# Side-chain swaps in a nanobody modelled against a pyridoxamine 5'-phosphate oxidase family protein

The target was a Flavobacteriales protein of the pyridoxamine 5'-phosphate oxidase family, possibly a single domain of it.

Target sequence: MKLTAEIKDSLSTSVLCWLATSSAENIPNVSPKEIFSYFENDSIIVANIASPQTVRNIKQNKNVCISFIDILKQKGFQLKGTAEVIEKSSSEFSKMENILTS

Starting nanobody: QVQLQESGGGLVQAGGSLRLSCAASGNTSGIRMMGWYRQAPGKEREFVAGINRKGGASYADSVKGRFTISRDNAKNTVYLQMNSLKPEDTAVYYCAVVMLVDEPYGELEIYWGQGTQVTVSS

Predicted structure:
């Protein structure tokens, strides 16, 4: 996916996003996430705290959907794409963590 | 549980400026976003501006370039600087606060102030 300026602005003002995943058996799971950011022009980084089903689903089925809304403006987006889990052992983990903790 | 106190409204000539304030007190730990709506007589309440804890701000198209939203996190206060006011801006302005009230379930609630009148004469 490619993130437009409008989508980046909406991500920057949204309080929550909802990350939808599916198991290999097509059982859906949706969980709210408070810590997230866009990254480059094509990606969203999401902190996954205490949500093991999200990780299990992504490892079996990389297809995800993320939804977010600026509650006061009442404008939001739904983005479909593929996800991967960045583990703490990965060389990329600290980079992603730094982006989210700023 | 959260209390909102608006101030700064009044009567102003077209082209003039006003600064609205809204101070939040009481149970404020869940505040995630603060902002302003307005309602003119006989019209629907409409979004004006909003700002999140990190300073990410959004505006209605009708006020972009003329209004600026800001916040003071230490005081839990949001401000709306309104410049180049037009008679069309005449309305009751309501402070709005978005509270995260149940984080595991993603429950967001909106709390409203009582409103402050802004009247712009031509």
């Amino acid at each position: 996916m490619k993130l437009t300026a409008e989508i980046k602005d909406s991500l920057s003002t949204s309080v929550l996003c909802w990350l939808a995943t599916s198991s290999a058996e097509n059982i859906p799971n949706v969980s709210p996430k408070e810590i997230f950011s866009y990254f480059e022009n094509d990606s969203i980084i999401v902190a996954n705290i205490a949500s093991p089903q999200t990780v299990r689903n992504i490892k079996q089925n990389k297809n995800v959907c993320i939804s977010f809304i600026d509650i006061l403006k009442q404008k939001g987006f739904q983005l479909k794409g593929t996800a991967e889990v960045i583990e703490k052992s990965s060389s990329e983990f600290s980079k992603m963590e730094n982006i989210l903790t700023s | 549980q959260v209390q909102l106190q608006e101030s700064g409204g009044g009567l102003v000539q077209a082209g003039g400026s006003l600064r609205l304030s809204c101070a939040a007190s009481g149970n404020t730990s869940g505040i995630r976003m603060m902002g302003w709506y307005r309602q003119a007589p006989g019209k629907e309440r409409e979004f004006v501006a909003g700002i999140n804890r990190k300073g990410g701000a959004s505006y209605a198209d009708s006020v972009k370039g003329r209004f600026t939203i800001s916040r003071d996190n230490a005081k839990n206060t949001v401000y709306l600087q309104m410049n180049s006011l037009k008679p069309e801006d005449t309305a009751v302005y309501y402070c709005a606060v978005v509270m995260l009230v149940d984080e595991p379930y993603g429950e967001l609630e909106i709390y409203w102030g009582q409103g402050t009148q802004v009247t712009v004469s031509s």

All structures and binding effects were computed, and none was measured experimentally. Numbering runs sequentially along each chain.

The starting design sat over the target's D70–Q74 segment. Binder M33, Y37, F47 and V98 surrounded target L72, while V98, L108 and I110 covered target I71. Binder S58 hydrogen-bonded to target D70, and binder R32 and R53 formed salt bridges with target E34. This design was the first lead, and each mutant was built on and compared with the current lead.

## Around the target's D70–L72 segment

With S58→A, binding was predicted to be much poorer. The CDR2 serine had hydrogen-bonded to target D70, whereas alanine only grazed D70 and K73. Removing the hydroxyl probably deprived the carboxylate of an important partner.

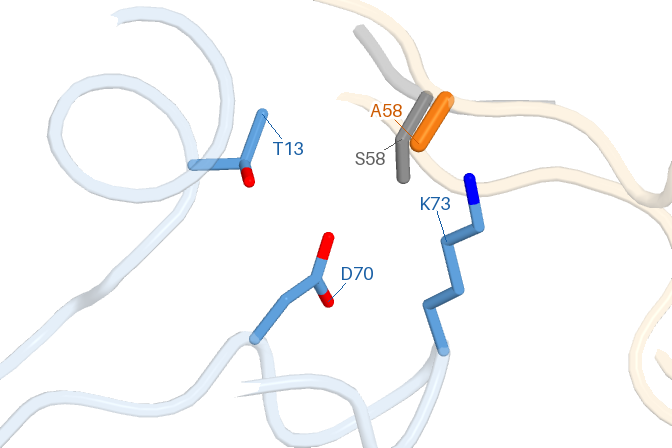
S58→A near target T13, D70 and K73, with the old side chain in gray, the new one in orange and target residues in blue. These views use one predicted model apiece and draw its polar contacts as dashes; the text follows the consensus of the predictions, so the two can differ.

The predicted result of A96→D was a large setback. Alanine, at the base of CDR3, had lightly touched target L72, and the mutant could not be placed reliably on the target. A carboxylate was presumably costly to bury beside that leucine.

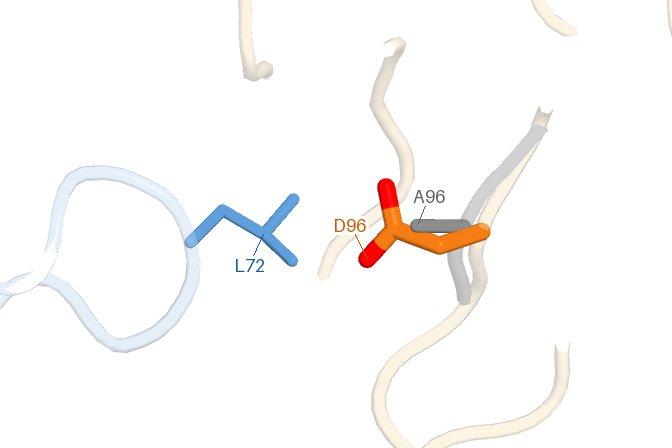
A96→D beside target L72, overlaid on the earlier design's pose.

K54→L and V98→L were examined together, and modelled binding was sharply diminished. No dependable pose emerged. K54 in CDR2 had lacked a stable contact, while V98 in CDR3 had rested against target I71 and L72. Crowding at 98 was a plausible cause, although the swaps were not separated.

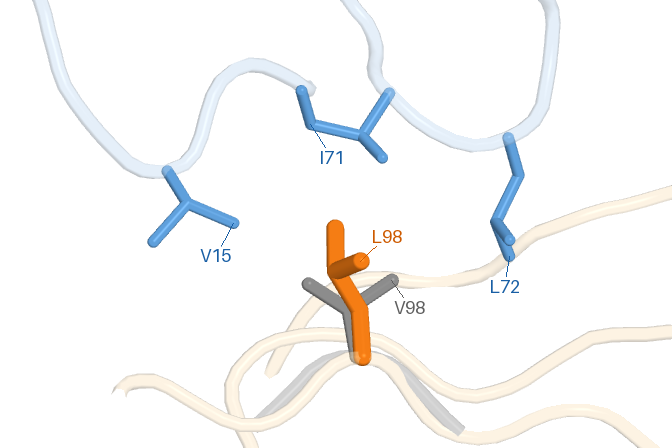
V98→L near target V15, I71 and L72, overlaid on the earlier design's pose.

## CDR1 and CDR2 facing target V15 and E34

When R32→L and R53→N were made, predicted binding was poorer. Leucine in CDR1 kept the contact with target V15, and asparagine in CDR2 just reached it, but both salt bridges to target E34 disappeared. New contacts from binder N52 to target T13 and V15 apparently did not compensate.

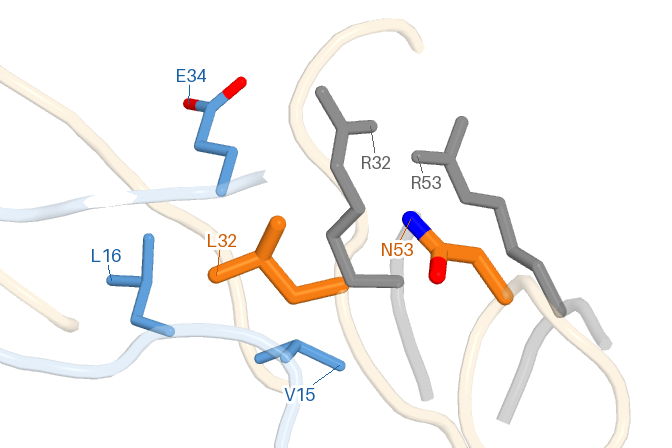
R32→L and R53→N with target V15, L16 and E34.

M33→K with K54→R amounted to a neutral change in the prediction. The CDR1 lysine retained methionine's packing on target V15 and L72, adding a salt bridge to D70 and a hydrogen bond to the T13 backbone. Binder position 54 still had no lasting contact. The cost of partly burying a charge may have offset the new bonds.

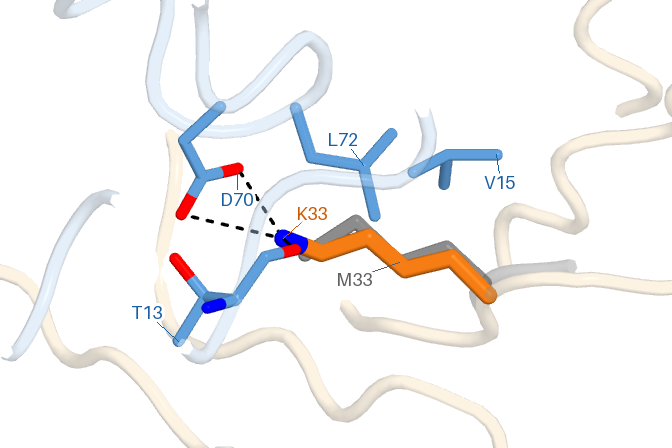
M33→K among target T13, V15, D70 and L72.

R53→K and A96→G were tested next, leaving computed binding essentially unaffected. Lysine lost the salt bridge to target E34, and glycine lost the faint contact with target L72. Neither interaction therefore appeared essential.

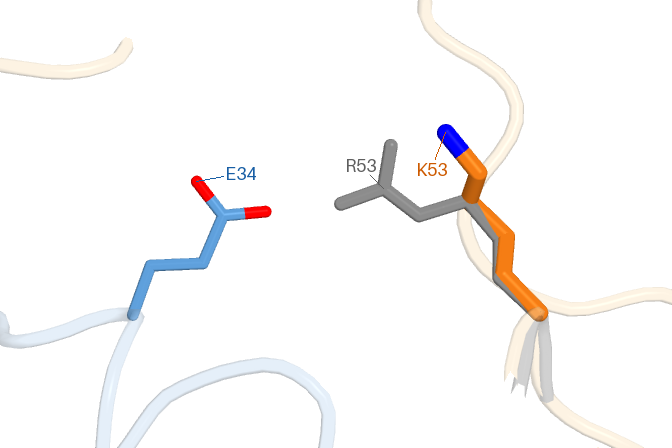
R53→K and target E34.

## CDR3 and neighbouring positions along the hydrophobic patch

With E103→P and I110→V in CDR3, binding was expected to be comparable. Proline removed a negative charge near target E34 but made no stable contact. Valine merely brushed target I71 and L72, where isoleucine had packed against I71. The effects may have been small or may have cancelled.

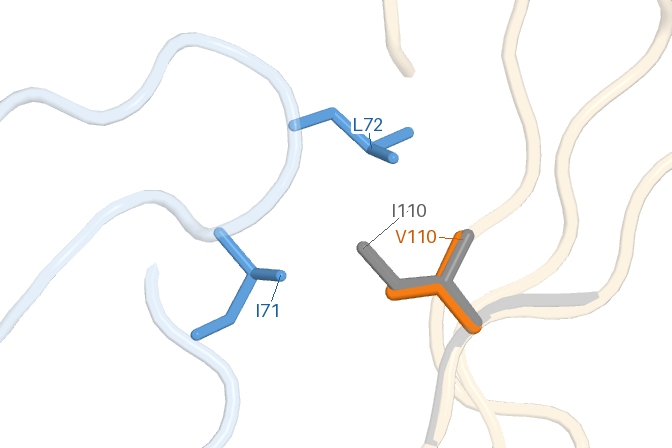
I110→V near target I71 and L72.

The forecast for G35→A with S58→G was a severe setback, without a reliable pose. G35 in CDR1 had lain at the edge of target L72, where an added methyl might not fit. Losing the serine's bond to target D70, as in the earlier alanine mutant, could also have been sufficient.

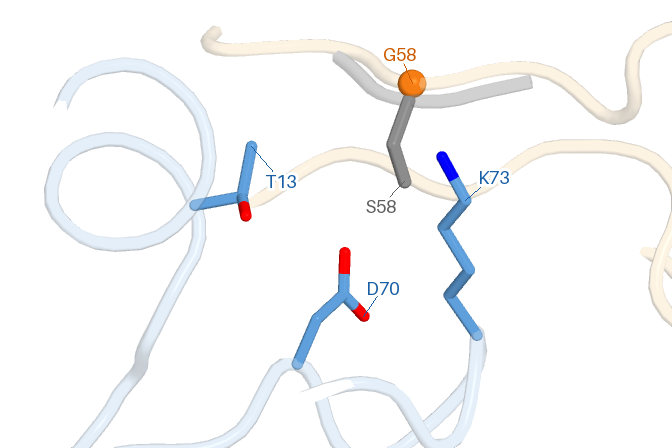
S58→G near target T13, D70 and K73, overlaid on the earlier design's pose.

L100→E was then examined, and predicted binding fell steeply. The CDR3 leucine had made glancing contact with target L16 and E34, and the mutant found no convincing placement. Glutamate probably suited neither the nonpolar neighbour nor the acidic one.

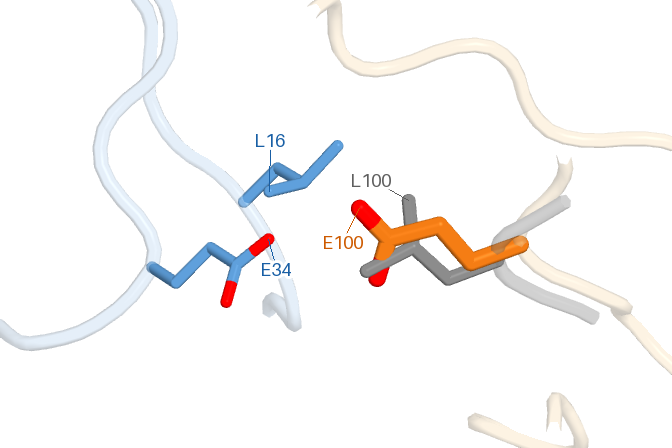
L100→E with target L16 and E34.

When V98→W was made, binding was likely to be far poorer, according to the model. Valine's fit against target I71 and L72 gave way to an uncertain pose. Both larger residues tried here accompanied this result, suggesting little spare room.

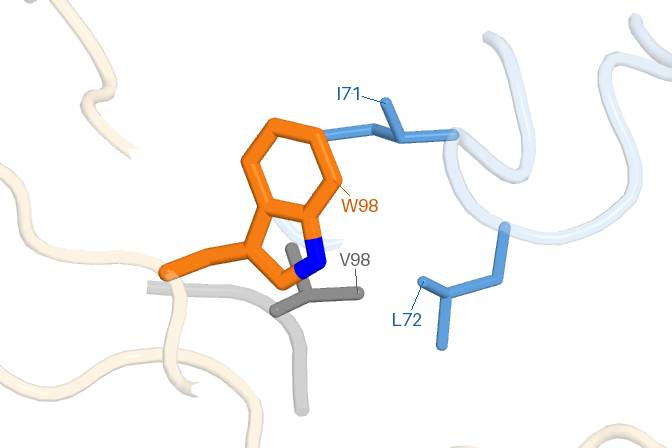
V98→W with target I71 and L72.

## CDR3 around target L72 and E34

A96→P with E103→L was a predicted improvement and became the current lead. Proline packed against target L72, which alanine had scarcely reached. Leucine lay against target E34, replacing a like charge with a nonpolar contact, and binder L100 settled onto target L16. Since proline at 103 had also removed that charge without a net gain, added packing may have mattered, but neither swap was isolated.

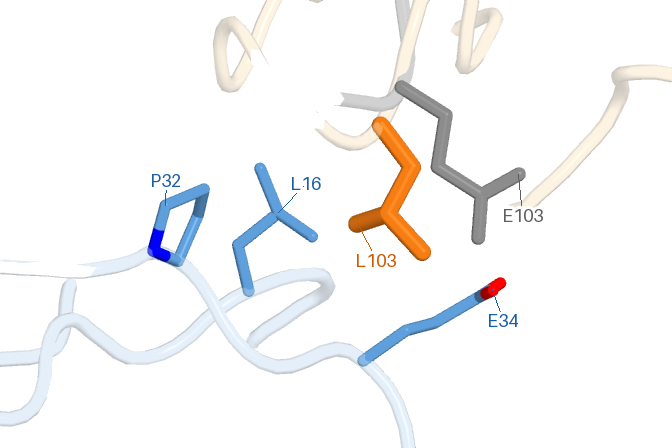
E103→L near target L16, P32 and E34.

Y59→W and L103→K were examined on this new lead, and modelled binding was little changed. CDR2 position 59 lost its backbone hydrogen bond to target K73. Lysine only skimmed target P32 and E34, forming no salt bridge despite its opposite charge. The contacts did not explain why these losses were tolerated.

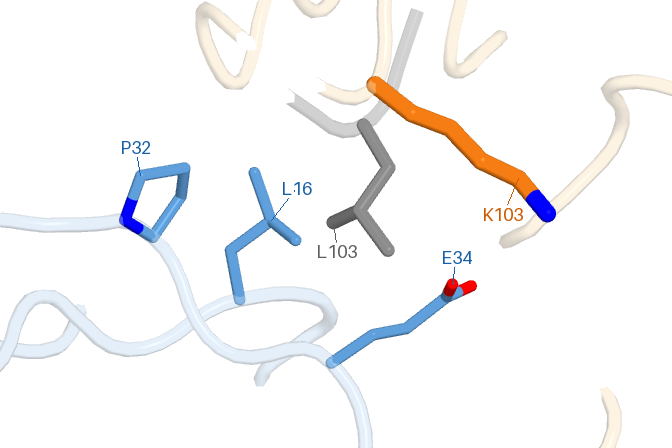
L103→K near target L16, P32 and E34.

## Around target S12–S14, D70 and E34

With M33→Q, binding was predicted to be better, and this mutant became the current lead. Glutamine preserved methionine's packing on target L72 and added hydrogen bonds to D70 and the L72 backbone. Unlike lysine, its neutral amide could presumably satisfy these polar groups without the cost of burying a charge.

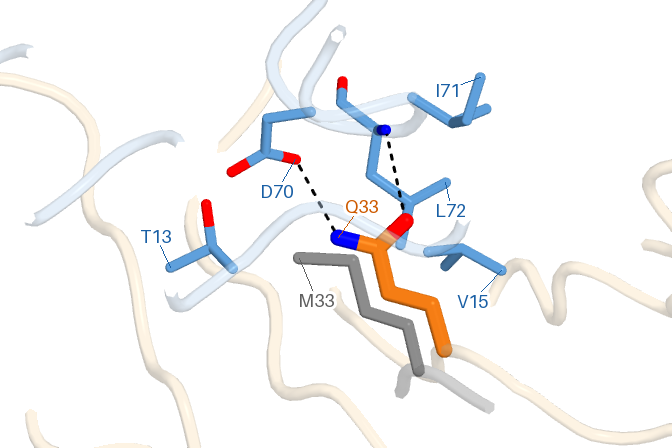
M33→Q among target T13, V15, D70, I71 and L72.

The computed verdict on G56→I was neutral. Isoleucine in CDR2 packed against target S12 and T13, which glycine had hardly touched, while binder N52 lost its packing on T13. Extra hydrocarbon on this polar edge seemed to offer little.

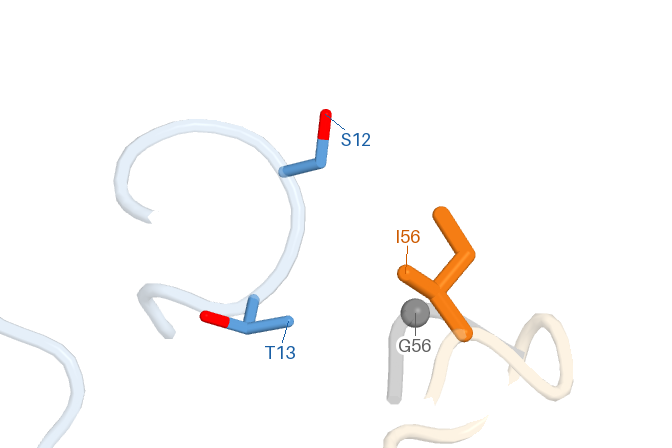
G56→I against target S12 and T13.

M34→L and L103→F were examined as a pair, with predicted binding about the same. Binder position 34, in CDR1, remained marginal to target L72. Phenylalanine extended leucine's contact with target E34 to L16, P32 and K33, but the broader footprint brought no evident benefit.

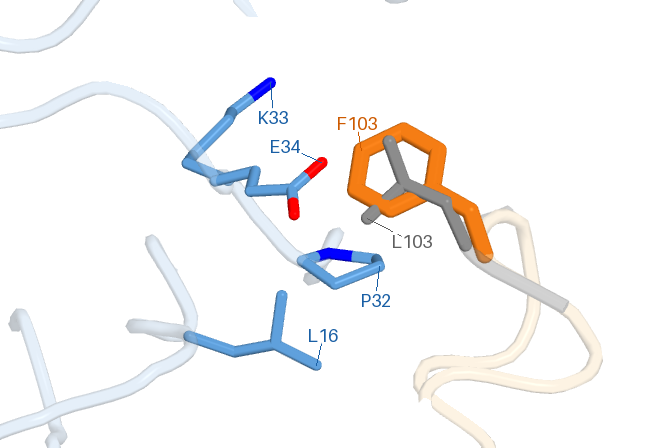
L103→F with target L16, P32, K33 and E34.

When R53→T and Y105→Q were made, expected binding was better, and both entered the current lead. R53, by then only grazing target E34, became a threonine with no persistent contact. CDR3 position 105 stayed peripheral to target P32. Binder N52 gained a hydrogen bond to the target S14 backbone, so the benefit may have been indirect, and it could not be assigned to either swap.

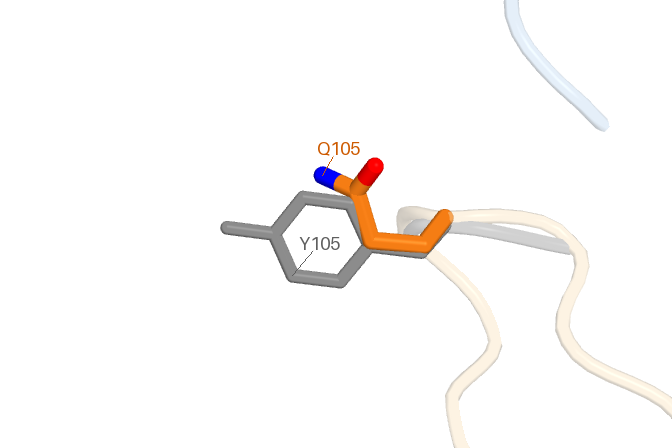
Y105→Q, with no target residue close enough to be drawn.

## CDR3 beside target L16 and W18

G106→D was a predicted setback. Glycine had lightly touched target L16, W18 and P32. Aspartate packed on P32 but brought negative charge near target E34, and binder L100 and L103 lost their packing. Repulsion, or the loss of glycine's flexibility, may have shifted the loop.

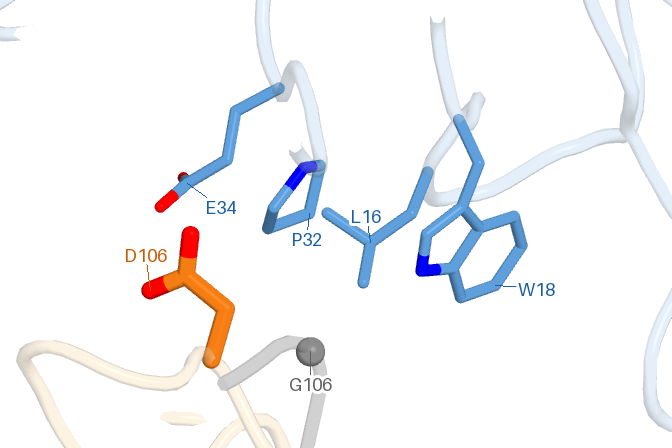
G106→D near target L16, W18, P32 and E34.

L108→R was examined, and modelled binding was greatly diminished. Arginine still lay against target L16 and I71, as leucine had, but probably paid heavily for placing a charge on this nonpolar surface. The bond from binder N52 to target S14 also disappeared.

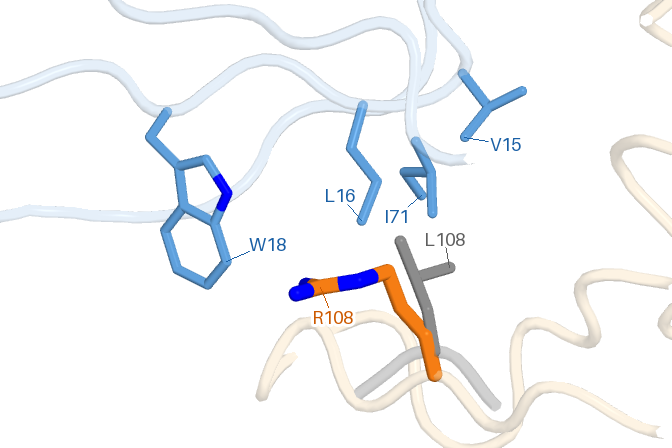
L108→R near target V15, L16, W18 and I71.

## The final interface

The best design carried M33→Q, R53→T, A96→P, E103→L and Y105→Q. It was predicted to bind far better than the starting design, with a confidently modelled interface.

Final nanobody: QVQLQESGGGLVQAGGSLRLSCAASGNTSGIRQMGWYRQAPGKEREFVAGINTKGGASYADSVKGRFTISRDNAKNTVYLQMNSLKPEDTAVYYCPVVMLVDLPQGELEIYWGQGTQVTVSS

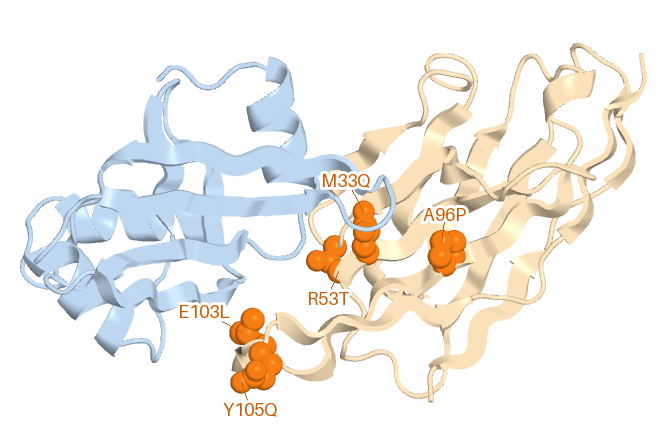
The final complex, with the target in pale blue, the binder in pale orange and side chains differing from the start as orange spheres.

The predictions favored close nonpolar packing on target L16, I71 and L72, with a compact valine at binder 98, leucines at 100 and 108, and proline at 96 in combination with leucine at 103. Framework Y37 and F47 completed the enclosure of target L72 but were never varied.

At the polar rim, the models favored neutral hydrogen-bond donors: binder S58 and Q33 for target D70, with N52 lying along the target's S12–S14 backbone. Binder R32 supplied the remaining salt bridge to target E34, while positions 53 and 103 tolerated varied side chains. The predictions argued against removing the hydroxyl at binder 58, enlarging 98, introducing acids at 96, 100 or 106, and placing arginine at 108.